Q: The site on this target, a Sel1 repeat family protein from Bacteria, mixes greasy and aromatic side chains with charged ones, and beside them lies loop backbone that offers only hydrogen bonds. How does one antibody surface satisfy all of that? Here are the sequences, with each chain numbered sequentially along its length.

Target, Sel1 repeat family protein: MNNYTKTLADGLSAYEQRNYKQAAEIWAVLANQGDAEAQFSLGVMFKNGIGVPQNDTEAMGWLRKSADQNHEHAKLIVDVIDRESEDNVPVPPQS

Starting antibody, VH and VL: VH: EVQLVQSGAEVKKPGASVKVSCKASGYLYPDPIIYWVRQAPGQGLEWIGEIIPLNNKINFNEKFKSRATLTVDTSTSTAYLELSSLRSEDTAVYYCARDGDTSYWGQGTLVTVSS VL: DIQMTQSPSSLSASVGDRVTITCKASQNNDNGFAWFQQKPGKAPKGLIYSATTLQSGVPSRFSGSGSGTDFTLTISSLQPEDFATYYCQQYSNGQYTFGQGTKVEIK

This is the structural model for those sequences.
């Protein structure tokens, strides 16, 4: 086992100790490697501005990647947000 | 803007249960961490327990572990505290709070337990 | 059991005074250390998180210092709206602990 490699559990341990910045840093590495759980966790942190500056675009990017991998909570959240966007879409000019 | 809105005051008899709700706006469950605190009249703050919605982890003050239930409904952005086997000593204002870089508290819910 | 010893229990001060409140924690977790203000009939309001970081919207006369087990809240020039009860809080090892509170009263 590589002692220099952080895991999902390392991120959660930091999160539980309220070290939110470190948790986001650990999960960002794993999310970029394709881990669906890390993508979900990072996405909700960006949505709420915890450990990272709040950012809706970044949040949705990560949540969709996680949902595309069939992450259950990510799918629910993306469905809710997409439904709200459909309900609030401005009427476009007729083309 | 982040806001936590709690359910209204309750009057209960000893032995009953109460369920206090805490609805969030301005942020998305299942993050952040939600904890519950009570304050008896004229007393300080007493922690009851927390829920970490990312993995549904729940930690309790041992005093409440056998009587308290914490849940989150992500679809309605609502957290719940249920406290059973109520006693007169449970009379207090019950608060929910969001943990995070910025802390937010609900307005409080007065629970009065009297015969 | 985790204990927080907050000092003093109460103090009387005048507008313009420098006020210092201390808290001794039984655990070391600066990231989980916070200060709160509570006025009668109101919910607590966050002031400081991670021991030293001022929460957004909190006046700069409030500051937090300390690390490890010894923490201090300072109000550099007390204002009329600062008369309240102040609580320290720490999260460590699955538990939150509050200090017993410090009531700051007008002299």

A: By dividing the work. Sel1-like repeats are helical and often serve as protein-docking surfaces. Here target Tyr15, Phe40 and Val44 offer greasy contact, target Arg18 wants a negative partner, target Glu16 wants a positive one, and the loop at target Gly49 to Gly51 exposes backbone. In the starting model, H:Leu54 covers Tyr15 and Phe40, H:Glu50 and H:Asp99 pair with Arg18, and H:Lys57 pairs with Glu16. Structures and binding changes alike are computed predictions, with no measurement behind them. Each mutation is tried on the current lead, and only a predicted improvement is carried forward.

Q: Start in CDR-H3. H:Asp99 forms a salt bridge with target Arg18 and a hydrogen bond to target Tyr20. Any binding benefit from H:Asp99Ala?

A: None; it's a predicted liability, and the lead stays as it is. Alanine only grazes target Tyr20 and Ile50, and H:Ile52 loses its contact with target Glu16. The likely reason is the missing negative charge opposite Arg18.

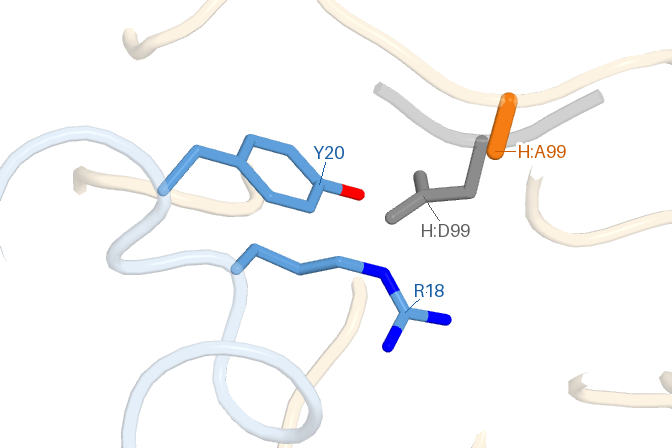
H:Asp99Ala in close-up with target Arg18 and Tyr20; the old side chain is gray, the new one orange and the target's residues blue. Throughout, dashed lines are the polar contacts of just the one model drawn; the text follows the consensus of the predictions, so the two can differ.

Q: Next door, H:Gly100 has no side chain and makes only slight contact with target Tyr20 and Ile50. Does H:Gly100Asp weaken the interaction between the binder and the target?

A: Yes, it is predicted to weaken it, so the lead is unchanged. The aspartate rests against target Ile50. The backbone of H:Asp99 gains a hydrogen bond to Tyr20, and L:Asn31 gains one to target Asn19, but H:Asp101 loses its bond to the backbone of target Gly51. A charged group probably gains little from greasy Ile50.

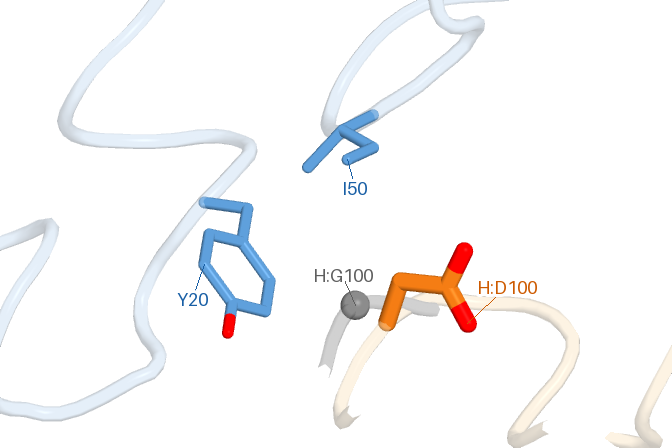
H:Gly100Asp in close-up with target Tyr20 and Ile50.

Q: Consider H:Leu54Gln, in CDR-H2, where the leucine sits against target Tyr15 and Phe40. Does it raise, lower, or preserve binding to the target?

A: Lowers it, by a wide margin in the predictions, and the leucine stays. Glutamine has only glancing contact with target Tyr15, Glu37 and Ser41, and the contact with Phe40 is gone. A polar side chain seems a poor substitute for a greasy one on this aromatic surface.

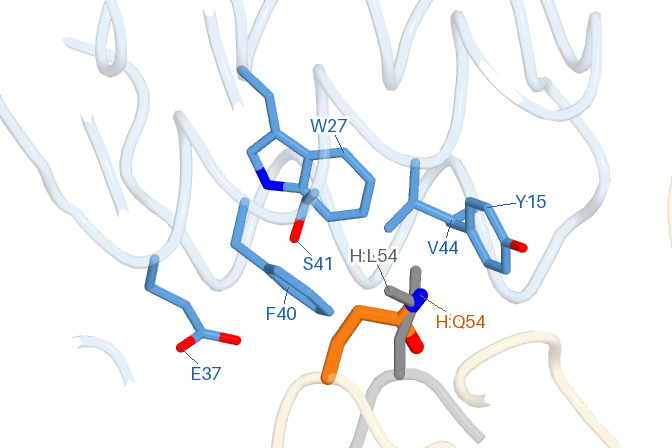
H:Leu54Gln in close-up with target Tyr15, Trp27, Glu37, Phe40, Ser41 and Val44.

Q: Back to H:Asp99, with its salt bridge to target Arg18 and its hydrogen bond to Tyr20. Should H:Asp99Tyr go into the affinity-maturation round?

A: No; it is predicted to undermine binding badly, and the aspartate is kept. The model gives no reliable placement for this mutant, so its new contacts can't be read. What is certain is that tyrosine lacks the negative charge that Arg18 pairs with, which may be part of the problem.

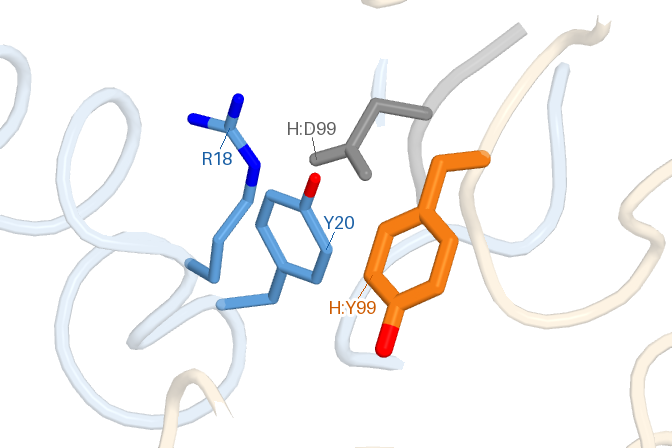
H:Asp99Tyr in close-up with target Arg18 and Tyr20.

Q: H:Asp101, also in CDR-H3, makes a side-chain hydrogen bond to the backbone of target Gly51. Does H:Asp101Phe confer improved recognition of the target?

A: No, predicted recognition worsens greatly, and the lead holds. Phenylalanine does gain contact, lying against target Gly49, Ile50 and Gly51, while H:Leu54 loses Phe40. The likely cost is the hydrogen bond: phenylalanine's side chain has no polar group to replace it.

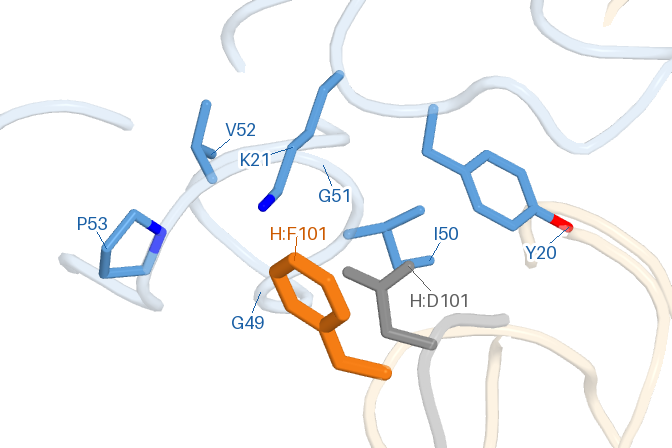
H:Asp101Phe in close-up with target Tyr20, Lys21, Gly49, Ile50, Gly51, Val52 and Pro53.

Q: In CDR-H1, H:Pro30 has no steady contact with the target. Any binding benefit from H:Pro30Lys?

A: None is predicted; it's a liability, and the proline remains. The lysine does reach the target, touching Phe40 and His73, but H:Leu54 loses its own contact with Phe40. A charged side chain may be a poor match for this partly aromatic patch.

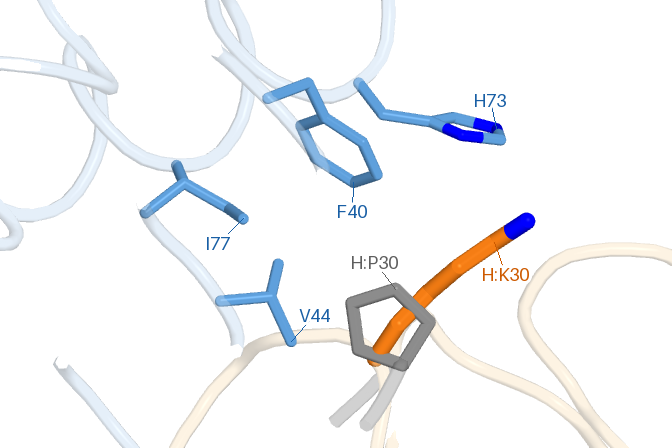
H:Pro30Lys in close-up with target Phe40, Val44, His73 and Ile77.

Q: Over to the light chain. L:Asn31, in CDR-L1, rests on target Asn19. Does L:Asn31Tyr weaken the interaction between the binder and the target?

A: No, the interaction is predicted to tighten, and this mutant becomes the current lead. The tyrosine covers target Arg18 as well as Asn19. That comes despite losses elsewhere: H:Ile52 and H:Lys57 no longer rest on Glu16, nor H:Leu54 on Phe40. The larger aromatic side chain probably pays its way by covering Arg18.

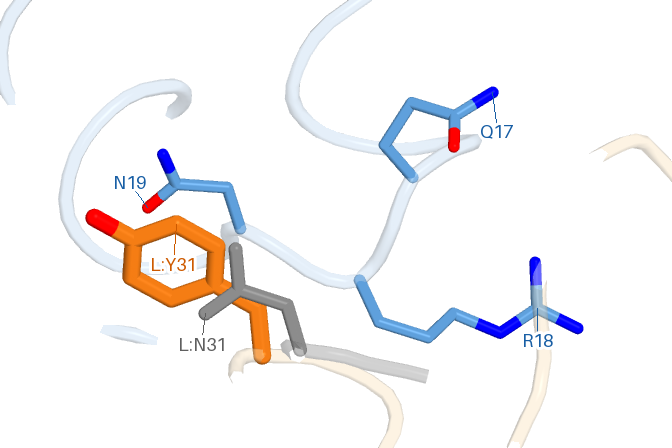
L:Asn31Tyr in close-up with target Gln17, Arg18 and Asn19.

Q: With L:Tyr31 in place, consider H:Ile33Tyr. The isoleucine, in CDR-H1, lies against target Tyr15 and Arg18. Does the mutation raise, lower, or preserve binding to the target?

A: Lowers it, with a large predicted loss, so isoleucine stays. The new tyrosine hydrogen-bonds to Arg18 and still rests on it, but contact with Tyr15 is gone. Around it, H:Leu54 picks up target Ser41 and Val44, while H:Pro32 loses Ile50. Tyrosine may simply be too large here, though the contacts alone don't settle it.

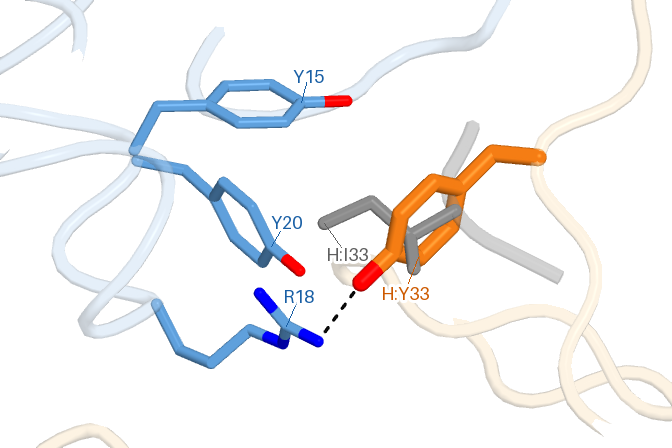
H:Ile33Tyr in close-up with target Tyr15, Arg18 and Tyr20, the old binder laid onto the new pose.

Q: H:Leu28, near the start of CDR-H1, touches target Lys47 and Ile81. Should H:Leu28Ile go into the affinity-maturation round?

A: Optional; predicted binding is about the same, and the lead keeps leucine. Isoleucine makes only light contact with target Asn48. The two side chains are alike in size and greasiness, and the contacts lost seem to have been worth little.

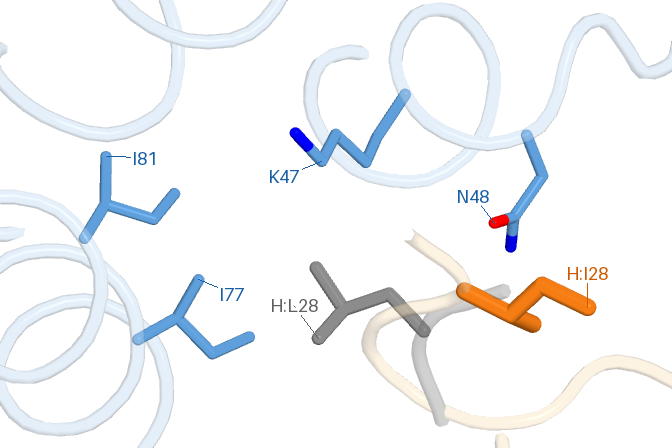
H:Leu28Ile in close-up with target Lys47, Asn48, Ile77 and Ile81.

Q: H:Pro32, in the same loop, sits against target Ile50. Does H:Pro32Ala confer improved recognition of the target?

A: No; predicted recognition is essentially unaffected, and proline stays in the lead. The smaller alanine has faint contact with target Tyr15, Asn48 and Ile50. That suggests the proline's contact with Ile50 contributes little.

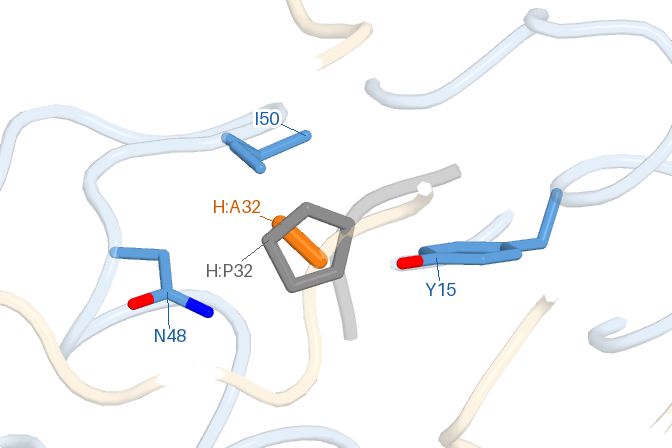
H:Pro32Ala in close-up with target Tyr15, Asn48 and Ile50.

Q: H:Asp99 again, still paired with target Arg18 and hydrogen-bonded to Tyr20. Asparagine is nearly the same size but uncharged. Any binding benefit from H:Asp99Asn?

A: None; it's a severe liability in the predictions, and the aspartate stays. Asparagine keeps the hydrogen bond to Tyr20 but loses Arg18 altogether. With size nearly constant, this mutant is the clearest sign that the negative charge itself matters.

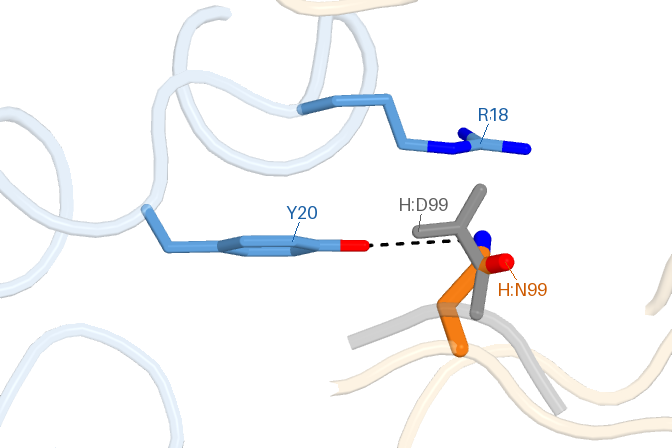
H:Asp99Asn in close-up with target Arg18 and Tyr20.

Q: H:Gly100 still only brushes target Tyr20 and Ile50. Does H:Gly100Arg weaken the interaction between the binder and the target?

A: Yes, by a large predicted margin, and glycine is retained. The arginine lies against Tyr20, H:Ile52 gains Tyr15 and L:Tyr96 gains contact with Arg18, yet H:Asp101 loses its bond to the Gly51 backbone. The added bulk probably disturbs the loop more than the new contacts repay.

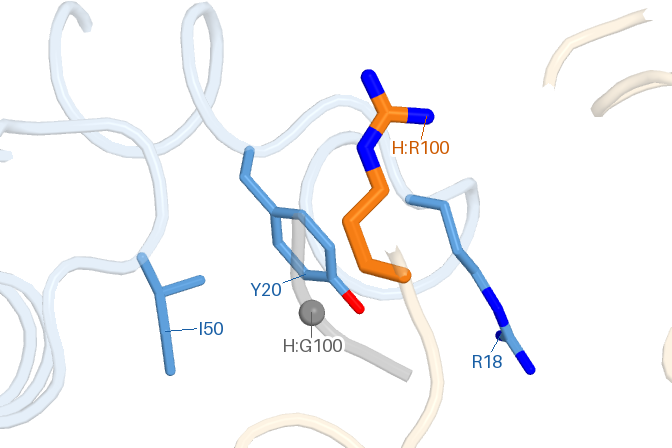
H:Gly100Arg in close-up with target Arg18, Tyr20 and Ile50.

Q: Consider L:Tyr31Pro, at the position where the lead's tyrosine covers target Arg18 and Asn19. Does it raise, lower, or preserve binding to the target?

A: Lowers it, with a large predicted drop; the tyrosine stays. Proline has no steady contact with the target. H:Ile52 gains Glu16 and H:Leu54 gains Ser41, but H:Asp99 loses its hydrogen bond to Tyr20, and L:Asn29 loses its bond to the backbone of target Gln17. Losing the aromatic ring's contact is the simplest explanation.

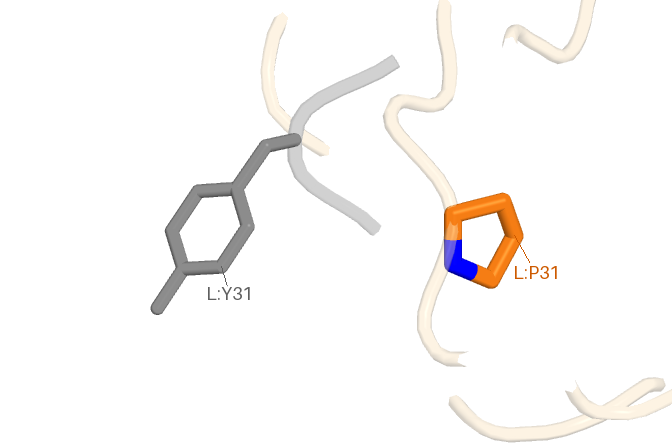
L:Tyr31Pro in close-up, the old binder laid onto the new pose, with no target residue close enough to be drawn.

Q: H:Gly100Asp was first tried before L:Tyr31 was present. On the current lead, glycine still has slight contact with target Tyr20 and Ile50. Should H:Gly100Asp go into the affinity-maturation round now?

A: No; it is again predicted to undermine binding, and glycine stays. The aspartate rests on Ile50 and the H:Asp99 backbone gains a hydrogen bond to Tyr20, as before. This time no loss of the H:Asp101 bond appears, so that loss can't be the whole explanation. Placing a charge against a greasy residue remains a plausible one.

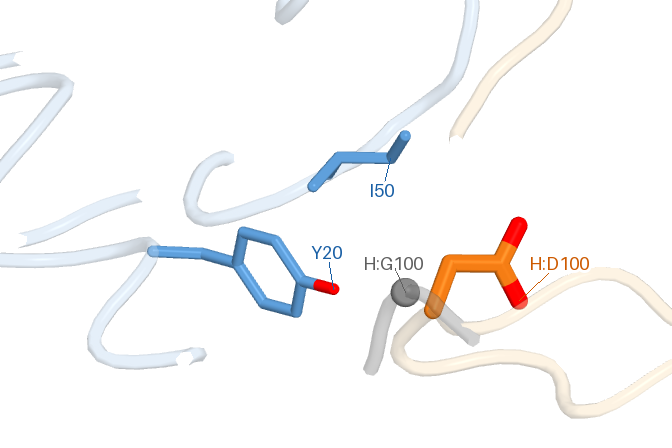
H:Gly100Asp on the later lead, in close-up with target Tyr20 and Ile50.

Q: H:Asp101 still bonds to the backbone of target Gly51. Tyrosine is aromatic but carries a polar hydroxyl. Does H:Asp101Tyr confer improved recognition of the target?

A: No, predicted recognition worsens, and aspartate is kept. Tyrosine lies against target Tyr20 and Gly51 and hydrogen-bonds to the backbone of target Lys21. One backbone bond replaces another, so a simple count doesn't explain the loss; the larger side chain may fit this spot less well.

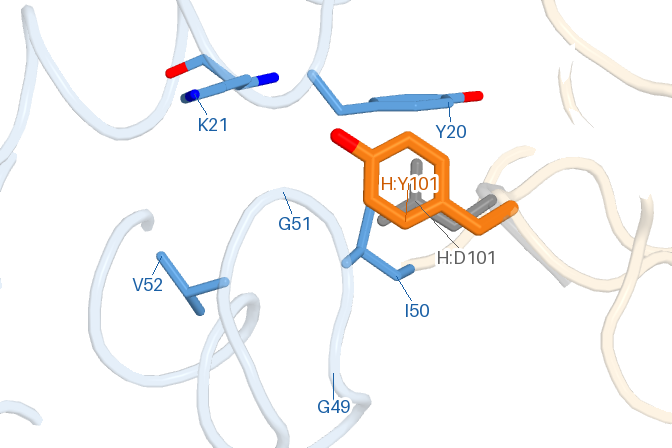
H:Asp101Tyr in close-up with target Tyr20, Lys21, Gly49, Ile50, Gly51 and Val52.

Q: In the current lead, H:Pro30 now touches target Phe40 and His73. Any binding benefit from H:Pro30Ile?

A: Yes, a predicted benefit, and this mutant becomes the current lead. The isoleucine side chain rests on target Lys47 and Ile77, and its backbone hydrogen-bonds to Asn48. H:Asp31 gains a hydrogen bond to His73, H:Ile33 reaches Tyr20 and H:Ile52 reaches Tyr15, while H:Pro32 loses Ile50. A greasy side chain meeting Ile77 is a reasonable part of the cause.

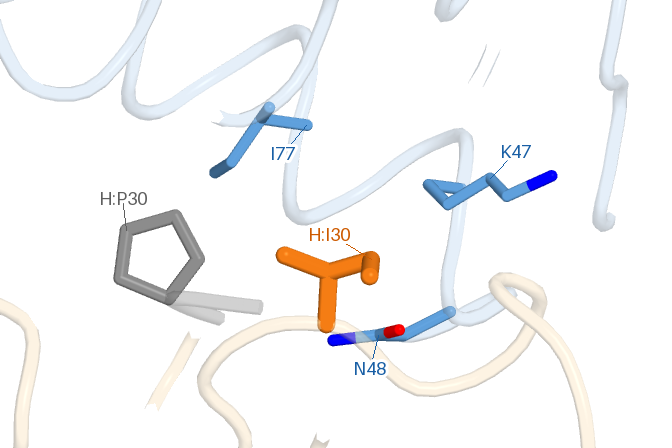
H:Pro30Ile in close-up with target Lys47, Asn48 and Ile77, the old binder laid onto the new pose.

Q: With H:Ile30 and L:Tyr31 both in the lead, H:Ile52 in CDR-H2 lies against target Tyr15. Does H:Ile52Asp weaken the interaction between the binder and the target?

A: Yes, it is predicted to weaken it greatly, so isoleucine stays. Aspartate only skims Tyr15, and the whole pose shifts. H:Leu28 gains Ile77, but H:Ile30 loses Lys47 and its bond to Asn48, and H:Asp31 loses His73. A charged side chain is probably a poor replacement for greasy contact with Tyr15.

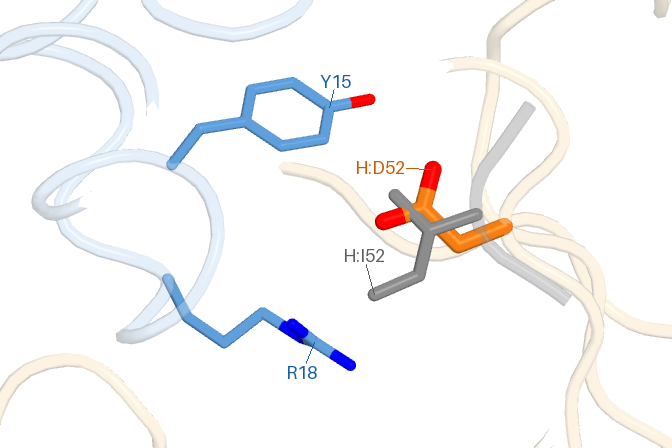
H:Ile52Asp in close-up with target Tyr15 and Arg18.

Q: Which design stands as the overall best?

A: The lead carrying L:Asn31Tyr/H:Pro30Ile, predicted to bind far better than the starting antibody.

Final antibody, VH and VL: VH: EVQLVQSGAEVKKPGASVKVSCKASGYLYIDPIIYWVRQAPGQGLEWIGEIIPLNNKINFNEKFKSRATLTVDTSTSTAYLELSSLRSEDTAVYYCARDGDTSYWGQGTLVTVSS VL: DIQMTQSPSSLSASVGDRVTITCKASQNNDYGFAWFQQKPGKAPKGLIYSATTLQSGVPSRFSGSGSGTDFTLTISSLQPEDFATYYCQQYSNGQYTFGQGTKVEIK

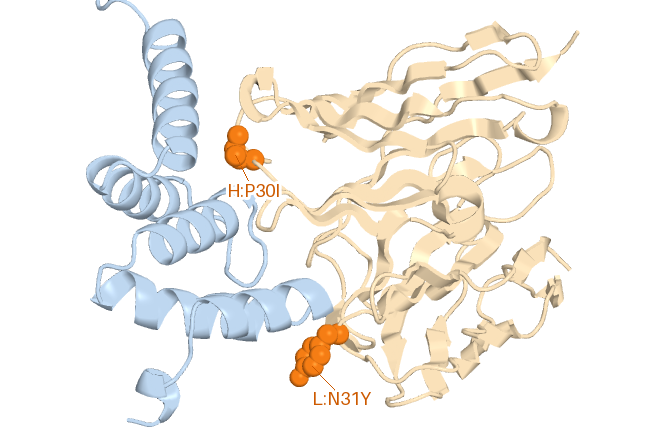
The whole final complex, with the target pale blue, the binder pale orange and the side chains that differ from the start shown as orange spheres.

Q: So what does this target want from a binder?

A: The predictions favor a negative charge at H:99, facing target Arg18: alanine, tyrosine and asparagine all lose there. H:Glu50 also pairs with Arg18, and H:Lys57 with Glu16, but neither was varied, so their worth is only inferred from the contacts.

Greasy side chains suit the heavy-chain positions over the helices. Leucine at H:54 and isoleucine at H:52 each beat the one polar or charged alternative tried, and isoleucine at H:33 beats tyrosine. At H:30, isoleucine improves on proline, whereas lysine, tested on the earlier lead, does not. On the light chain, an aromatic tyrosine at L:31 is favored over both asparagine and proline, covering Arg18 and Asn19.

Near the target's loop, keep aspartate at H:101, since both aromatic replacements lose despite new contacts. Keep glycine at H:100, where either charge is unfavorable. H:28 and H:32 look tolerant of the single conservative swap tried at each.

What to avoid is removing the charge opposite Arg18, putting polar or charged groups where greasy contact is needed, and assuming that more contact means better binding.